# Nanobody variants against a bacterial cupin

The surface covered by this nanobody belonged to a bacterial cupin and consisted of a patch of β-strands flanked by loops. The strands offered hydrophobic side chains bordered by charged ones. On one side lay an acidic loop containing glycine and proline, and on the other a polar loop bearing histidines.

Target sequence: MDRSLFPDLIQSLPEFDGPFDAYRLAAERCEVLFASYPAGTVIAAHTHPSRNAGVITAGELILTRGEQEERYGVGEWYQLEPEEQHAARFEVATSEIEFWFKV

Starting nanobody: EVQLVESGGGVVQPGGSLRLSCAASGFTYDNFSMYWYRQAAGIERELIASIFFFDITIYVDSVKGRFTISRDNSENTMYLQMNSLRAEDTGLYYCATYQTVNGKKGVVWGQGTLVTVSS

Folding the sequences together gives this model.
Amino acid sequence: MDRSLFPDLIQSLPEFDGPFDAYRLAAERCEVLFASYPAGTVIAAHTHPSRNAGVITAGELILTRGEQEERYGVGEWYQLEPEEQHAARFEVATSEIEFWFKV
Amino acid sequence: EVQLVESGGGVVQPGGSLRLSCAASGFTYDNFSMYWYRQAAGIERELIASIFFFDITIYVDSVKGRFTISRDNSENTMYLQMNSLRAEDTGLYYCATYQTVNGKKGVVWGQGTLVTVSS
Repeated sequence: MDRSLFPDLIQSLPEFDGPFDAYRLAAERCEVLFASYPAGTVIAAHTHPSRNAGVITAGELILTRGEQEERYGVGEWYQLEPEEQHAARFEVATSEIEFWFKV
Repeated sequence: EVQLVESGGGVVQPGGSLRLSCAASGFTYDNFSMYWYRQAAGIERELIASIFFFDITIYVDSVKGRFTISRDNSENTMYLQMNSLRAEDTGLYYCATYQTVNGKKGVVWGQGTLVTVSS
């Protein structure tokens, strides 16, 4: 993990084994990712079957869904429906808590 | 030692199909997240398909509906079924998994398998 704004207790969690940096908390019906994205990160448009929610803990998320671009700052929540097409980018270093709900 | 070996690449005409395989050794495949990347000439590797917790599969828009990622834990192998191939799908296809050692995340790549879609 190159950089994290999460507390030490969260940093003691197992790391997510994927292409972005995150600490991982497994729950019965949900995987929670405490994720960090460097400035300049771009996540191409995609879909997934899980319903997701997330909250920005530092920085800003620029979320594109459909033809609309939405900006989420610290303390703001977003939600994604199953198979909802979306893309993301981060113009500044950003951290967030992501909730990935079991299908 | 963890190793990934891709196979199944080749030359196909537009509209054709290929099935790529990624055989893994040196770790327990189930419960690990696995990824397919592709690299066209002059472009950085691009993540195109993922399978991870809860068997969630993720696809970028350019392949959604045409490509299907799957895995067979008994064979320790991941697959990418590629249908309705287009010229822009031409590239080197890599499977990958991510591992963290002493707080440092690293990626394990296969050698890549070449897919050429040409008329």

Residues are numbered sequentially along each chain, without an antibody numbering scheme. At the start, the binder's CDR1 and CDR3 met the target's acidic loop, Glu15 to Asp21. CDR2 lay over the strands around target Trp100 and, with neighbouring framework residues, reached the target loop from Ala45 to Ser50. Nothing was measured in the laboratory: all structures and binding effects came from computation. At each step, a script chose mutations and applied them to the best design so far.

## 1. Binder position 32

The mutation p.Phe32Pro was predicted to boost binding and was carried forward. Both phenylalanine and proline only grazed target Asp17, but binder Tyr29 now hydrogen-bonded to that aspartate and, like binder Ser33, settled against it. Binder Asp61 lost its packing with target Ala45. Proline restricts the backbone, so it may have helped by shaping CDR1 for its neighbours.

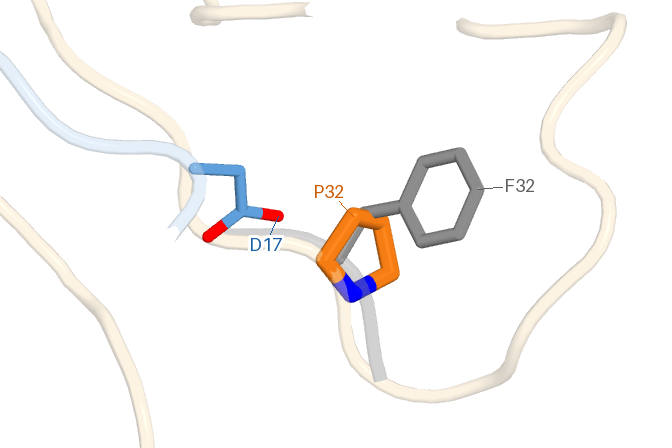
The p.Phe32Pro site beside target Asp17, with the old side chain in gray, the new one in orange and the target in blue. Here and below, any dashes link polar atoms that lie close in one sampled model; the discussion ignores those that don't recur across predictions.

## 2. Binder positions 56, 57 and 58

With p.Ile56Asn + p.Thr57Ala + p.Ile58Tyr, the nanobody was expected to be a weaker binder, and the set was dropped. Binder Asn56 stayed against target Pro49 and Trp100 and added hydrogen bonds to Ser50, while position 57 remained marginal. Binder Tyr58 kept target His46 but lost His48 and Trp100. The new polar bonds apparently did not offset the losses, although this step isolated no single mutation.

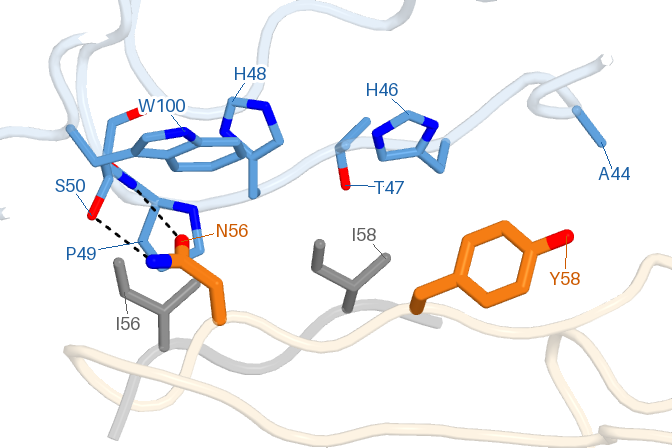
Mutations p.Ile56Asn + p.Ile58Tyr near target His46, His48, Ser50 and Trp100.

## 3. Binder position 52

Introducing p.Phe52Asn was predicted to diminish binding greatly. The phenylalanine had rested against target Phe16 and Trp100, whereas the variant could not be placed reliably on the target. A small polar amide was probably a poor partner for these aromatic side chains, and it was not kept.

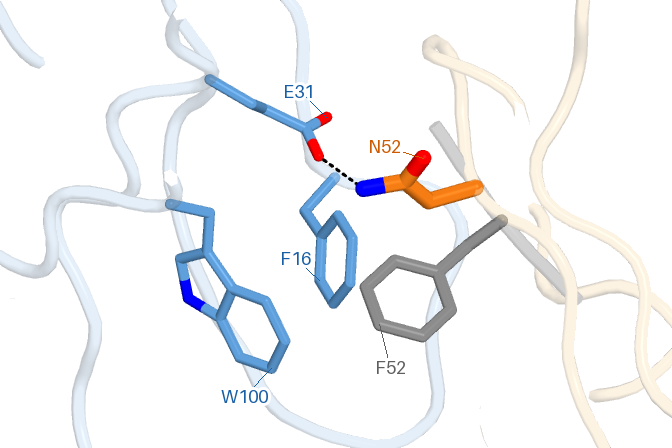
The p.Phe52Asn site with target Phe16, Glu31 and Trp100.

## 4. Binder position 58

On its own, p.Ile58Tyr gave what was expected to be a weaker binder, so isoleucine stayed. Tyrosine again reached target His46 but gave up His48 and Trp100. Nearby, binder Asp61 lost its hydrogen bond to target Gln85, and binder Lys64 its salt bridge to target Glu83. The larger ring may have nudged this edge of the nanobody out of place.

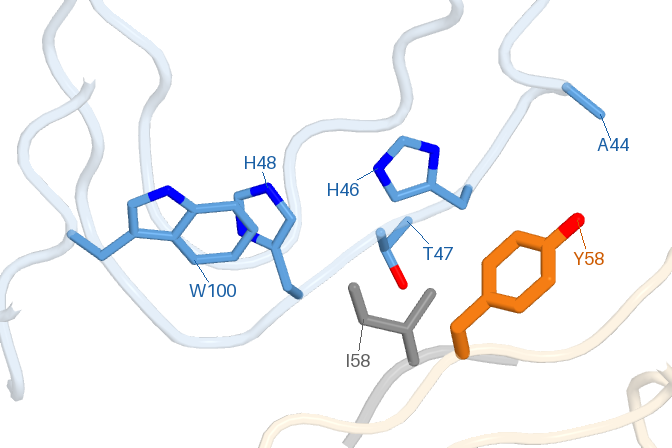
Mutation p.Ile58Tyr beside target His46, His48 and Trp100.

## 5. Binder position 52

The p.Phe52Ser variant was expected to be a far weaker binder and was set aside. As with asparagine, no trustworthy arrangement of the complex emerged. Serine is short and polar, and it presumably left target Phe16 and Trp100 without the nonpolar cover that phenylalanine had supplied.

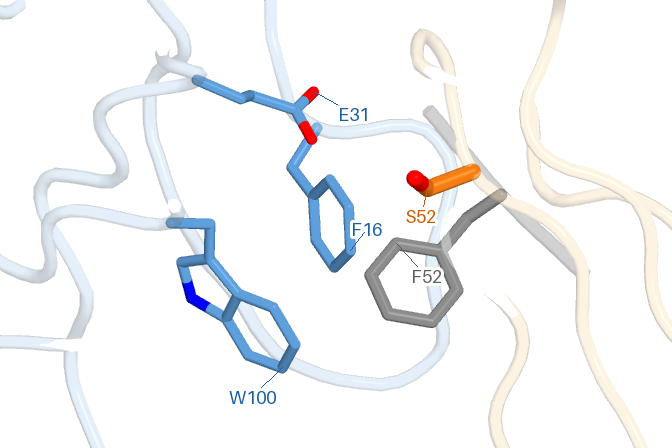
The p.Phe52Ser site with target Phe16, Glu31 and Trp100.

## 6. Binder positions 35, 54 and 105

Together, p.Tyr35Phe + p.Phe54Gln + p.Lys105Arg were predicted to diminish binding and were not retained. Lacking a hydroxyl, binder Phe35 lost the hydrogen bond to the backbone of target Asp17. Binder Gln54 found no lasting partner where phenylalanine had covered target Arg29 to Glu31, Phe101 and Lys102. Binder Arg105 preserved the salt bridge to target Asp21 and the bond to the Gly18 backbone, but not those to Phe16 and Phe20. Any of these losses could have contributed.

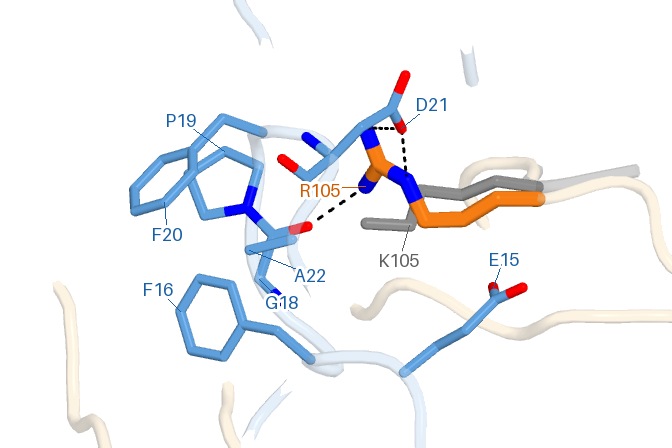
Mutation p.Lys105Arg among target Phe16, Gly18, Phe20 and Asp21.

## 7. Binder position 52

The p.Phe52Met variant was expected to be a stronger binder and became the best design so far. Methionine maintained the contacts with target Phe16 and Trp100. Farther along, main-chain hydrogen bonds formed between binder Tyr59 and target Thr47, and between binder Asp61 and target Ala45. A flexible hydrophobic side chain may have filled the same site while letting the adjoining backbone sit closer.

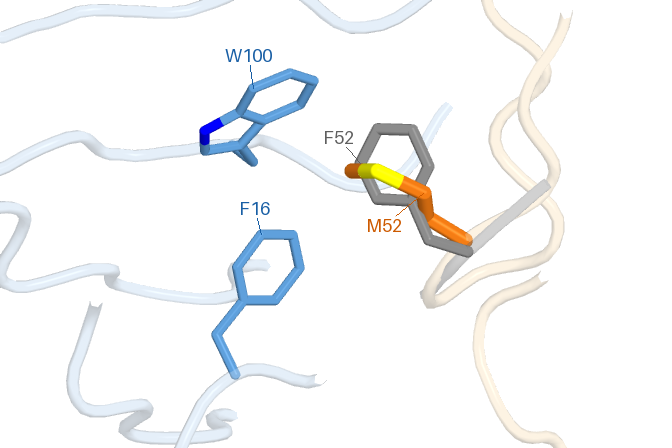
Mutation p.Phe52Met against target Phe16 and Trp100.

## 8. Binder position 105

The mutation p.Lys105Leu was predicted to diminish binding, and lysine remained. Its ammonium group had hydrogen-bonded to the backbone of target Phe16, Gly18 and Phe20 while pairing with Asp21. Leucine merely leaned on target Phe20 and Asp21. Nonpolar contact seemed a poor substitute for a positive charge in this oxygen-rich turn.

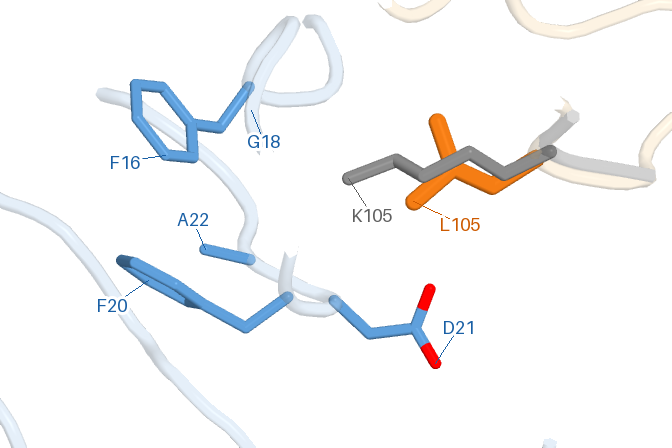
The p.Lys105Leu site with target Phe16, Gly18, Phe20 and Asp21.

## 9. Binder position 98

A much weaker binder was expected from p.Tyr98Asn, which was discarded. Tyrosine had lain along target Asp17, Gly18 and Pro19. Asparagine made hydrogen bonds to the backbone of target Asp17 and Gly18 but left Pro19, which binder Leu47 now touched. The result suggested that a broad ring against the glycine and proline was worth more than added polar bonds.

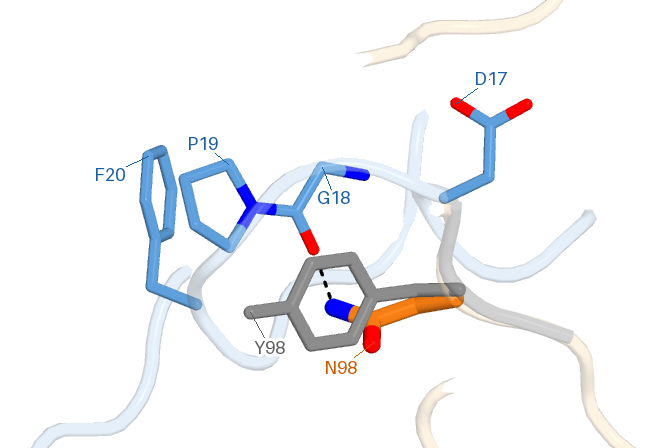
Mutation p.Tyr98Asn alongside target Asp17, Gly18 and Pro19.

## 10. Binder positions 29, 52 and 101

The combination p.Tyr29Ser + p.Met52Phe + p.Val101Glu was predicted to diminish binding sharply and went no further. Binder Ser29 lost the hydrogen bond to target Asp17, and binder Phe52 undid step 7 while still contacting target Phe16 and Trp100. Neither residue at binder position 101 engaged the target steadily. Extra negative charge near an acidic loop might have hurt, but the contacts only partly explained so large a change.

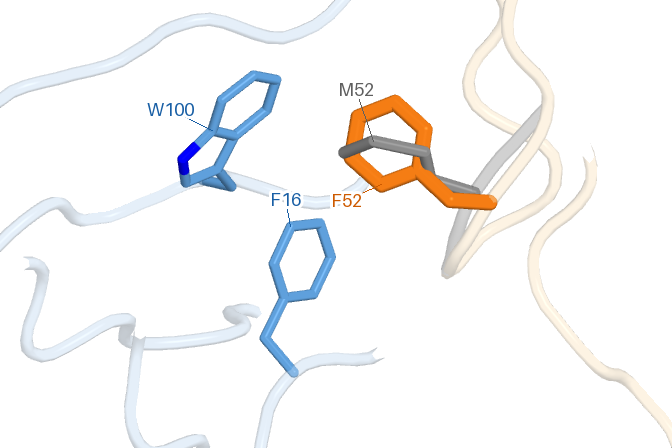
Mutation p.Met52Phe against target Phe16 and Trp100.

## 11. Binder position 98

Predicted binding was essentially unchanged by p.Tyr98Phe, and the best design so far kept its tyrosine. Phenylalanine covered the same stretch of the target, Asp17, Gly18 and Pro19. Read together with step 9, this implied that the ring did the work and the hydroxyl added little.

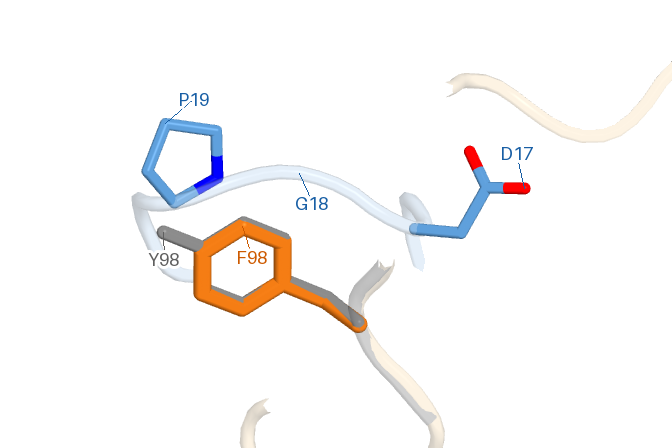
Mutation p.Tyr98Phe alongside target Asp17, Gly18 and Pro19.

## 12. Binder position 105

With p.Lys105Phe, the design was expected to be a far weaker binder and was not pursued. Lysine's hydrogen bonds and salt bridge vanished, and the ring only skimmed target Glu15, Phe16, Gly18 and Asp21. Like leucine, it offered no charge or side-chain donor, and its rigid bulk probably fitted the turn even less well.

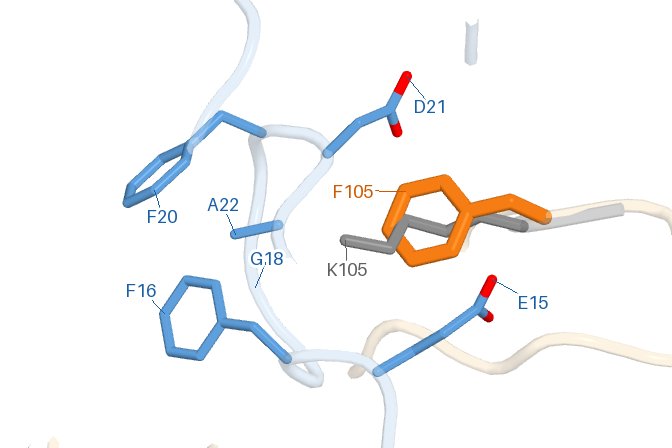
The p.Lys105Phe site with target Glu15, Phe16, Gly18 and Asp21.

## 13. Binder positions 52, 53 and 58

Applying p.Met52Phe + p.Phe53Asp + p.Ile58Val was predicted to diminish binding greatly, so the set was dropped. Binder Phe53 had nestled among target Phe16, Glu31, Leu33 and Trp100. Aspartate exchanged this packing for a salt bridge to target Arg24, while bringing its charge close to the like charge of Glu31. That was a plausible cost, but binder Val58 also lost target Trp100 and binder Met52 was gone, so the causes could not be separated.

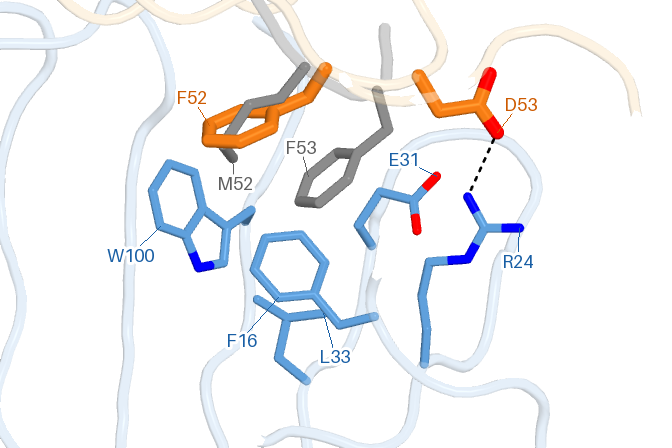
Mutations p.Met52Phe + p.Phe53Asp among target Phe16, Arg24, Glu31, Leu33 and Trp100.

## 14. Binder positions 29, 57 and 58

The variant p.Tyr29Ser + p.Thr57Ala + p.Ile58Tyr was expected to be a much weaker binder and was set aside. Binder Ser29 no longer hydrogen-bonded to target Asp17, and binder Ala57 and Tyr58 made no persistent contact. Binder Tyr35 also lost its hold on target Asp17 and Gly18, although the backbone of binder Asp30 gained a bond to target Arg24. Both flanks of the interface appeared to loosen at once.

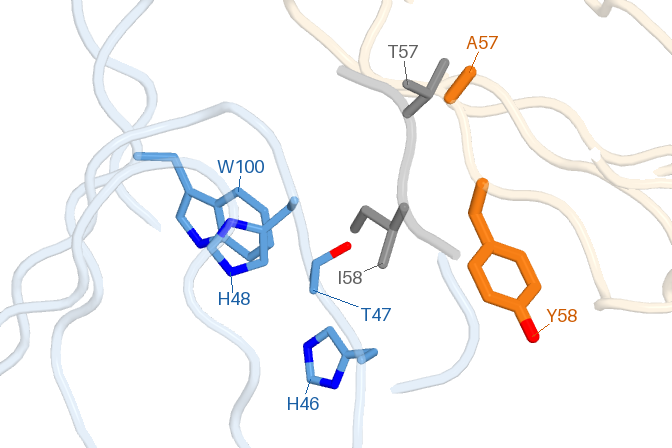
Mutations p.Thr57Ala + p.Ile58Tyr near target His46, Thr47, His48 and Trp100.

## 15. Binder position 53

The single mutation p.Phe53Leu was predicted to diminish binding and was not kept. Leucine still met target Glu31 but no longer reached Phe16, Leu33 or Trp100. Hydrophobic character alone thus seemed insufficient here, and the reach and flat face of the ring probably mattered too.

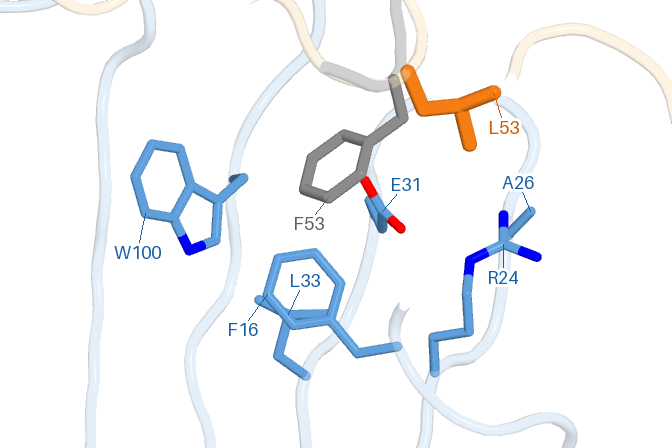
The p.Phe53Leu site with target Phe16, Glu31, Leu33 and Trp100.

## 16. Binder positions 33, 98 and 100

A far weaker binder was expected from p.Ser33Asp + p.Tyr98Leu + p.Thr100His, and none was carried forward. Previously, binder Ser33 had hydrogen-bonded to target Asp17, binder Thr100 had done so to target Glu15, and binder Tyr98 had covered the same loop. The variant had no dependable binding geometry, so repulsion between aspartates and loss of the ring remained conjectures.

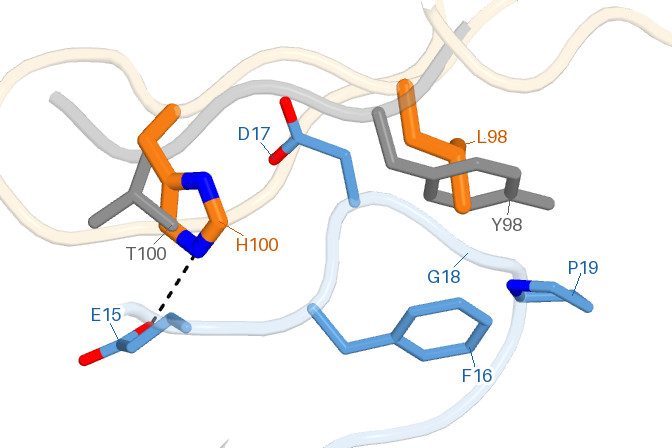
Mutations p.Tyr98Leu + p.Thr100His beside target Glu15 to Pro19.

## 17. Binder positions 54, 58 and 105

Combining p.Phe54Tyr + p.Ile58His + p.Lys105Asn was predicted to diminish binding severely, leaving the best design so far unchanged. The modelled complex was too uncertain for new contacts to be read. Steps 8 and 12 made the loss of binder Lys105 from the acidic loop a likely contributor, but the other mutations could not be judged individually.

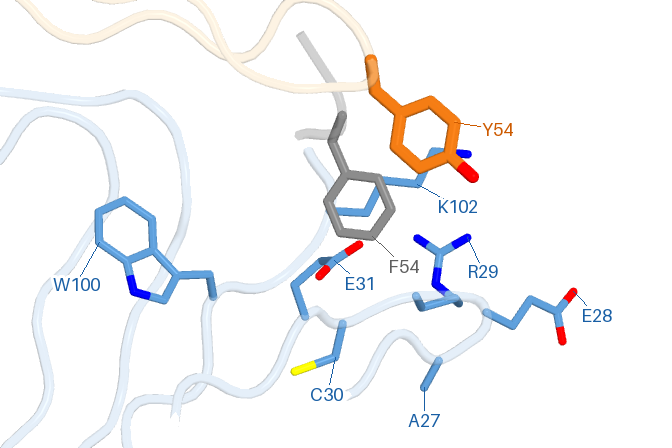
Mutation p.Phe54Tyr, with the variant superimposed on the earlier design's pose, near target Cys30, Glu31 and Lys102.

## 18. Binder positions 54, 58 and 100

Combining p.Phe54Tyr + p.Ile58Val + p.Thr100Asp was predicted to boost binding, and all were retained. Binder Tyr54 stayed against target Cys30, Glu31 and Lys102, left Arg29, and added hydrogen bonds to Glu31 and the Cys30 backbone. Binder Val58 held target His46 and His48 but not Trp100, while binder Asp100 gave up threonine's contact with target Glu15. The tyrosine's new bonds offered a plausible explanation, although no variant tested that mutation alone.

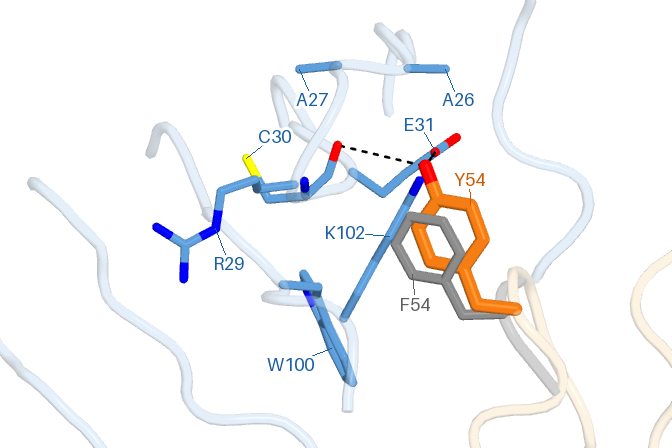
The p.Phe54Tyr site with target Arg29, Cys30, Glu31 and Lys102.

## 19. Binder positions 54, 59 and 98

With p.Tyr54Glu + p.Tyr59Ser + p.Tyr98His, the nanobody was expected to be a much weaker binder, and the tyrosines stayed. No convincing placement on the target was found. Binder Glu54 would have put negative charge near target Glu31, and binder His98 a smaller, more polar ring near target Pro19. Binder Tyr59 had engaged target Thr47 through its backbone, leaving the effect of serine unclear.

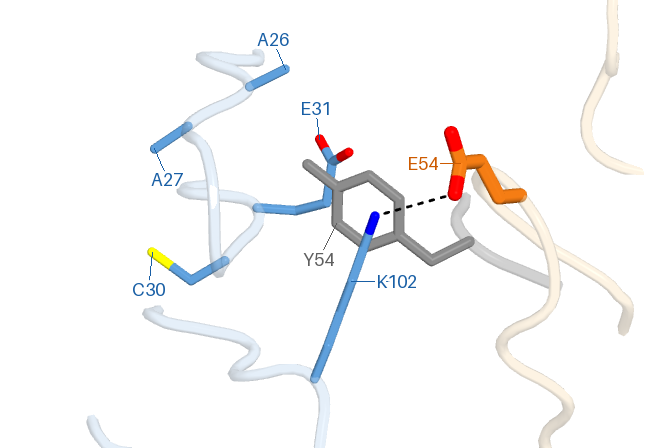
Mutation p.Tyr54Glu near target Cys30, Glu31 and Lys102.

## The resulting design and what the target favored

The best design overall came from step 18. It carried p.Phe32Pro + p.Phe52Met + p.Phe54Tyr + p.Ile58Val + p.Thr100Asp, had a confidently modelled interface, and was expected to be a far stronger binder than the start.

Final nanobody: EVQLVESGGGVVQPGGSLRLSCAASGFTYDNPSMYWYRQAAGIERELIASIMFYDITVYVDSVKGRFTISRDNSENTMYLQMNSLRAEDTGLYYCATYQDVNGKKGVVWGQGTLVTVSS

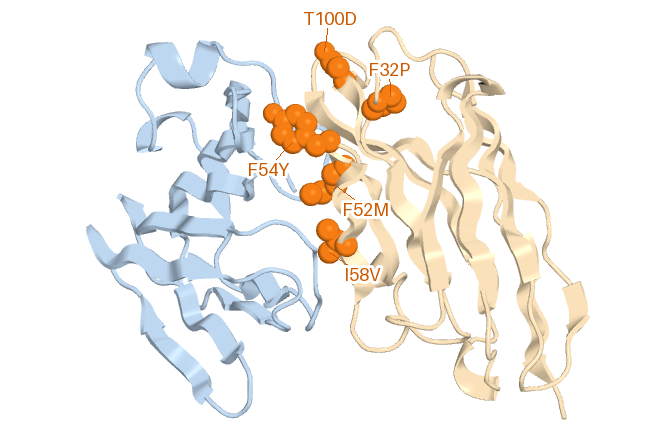
The whole final complex, with the target in pale blue, the binder in pale orange and side chains differing from the start as orange spheres.

Over the target's Phe16 and Trp100, the predictions favored a hydrophobic CDR2, with methionine ahead of phenylalanine at binder position 52 and phenylalanine ahead of leucine at 53. The leading designs also had isoleucine at 56, a compact isoleucine or valine at 58, and a ring at 54, where tyrosine could bond to target Cys30 and Glu31.

Along the acidic loop, they favored lysine at binder position 105 for its charge and hydrogen bonds, and tyrosine or phenylalanine at 98 over target Gly18 and Pro19. Proline was preferred at binder position 32, with binder Tyr29, Ser33 and Tyr35 bonding to target Asp17, though these last residues were changed only in combinations.

The clearest things to avoid in the binder, as predicted, were small polar residues at 52 or 98, nonpolar residues at 105, and tyrosine at 58. Acidic residues at 33, 53 and 54, all close to target carboxylates, also looked unfavorable, but that inference rested on steps with several mutations.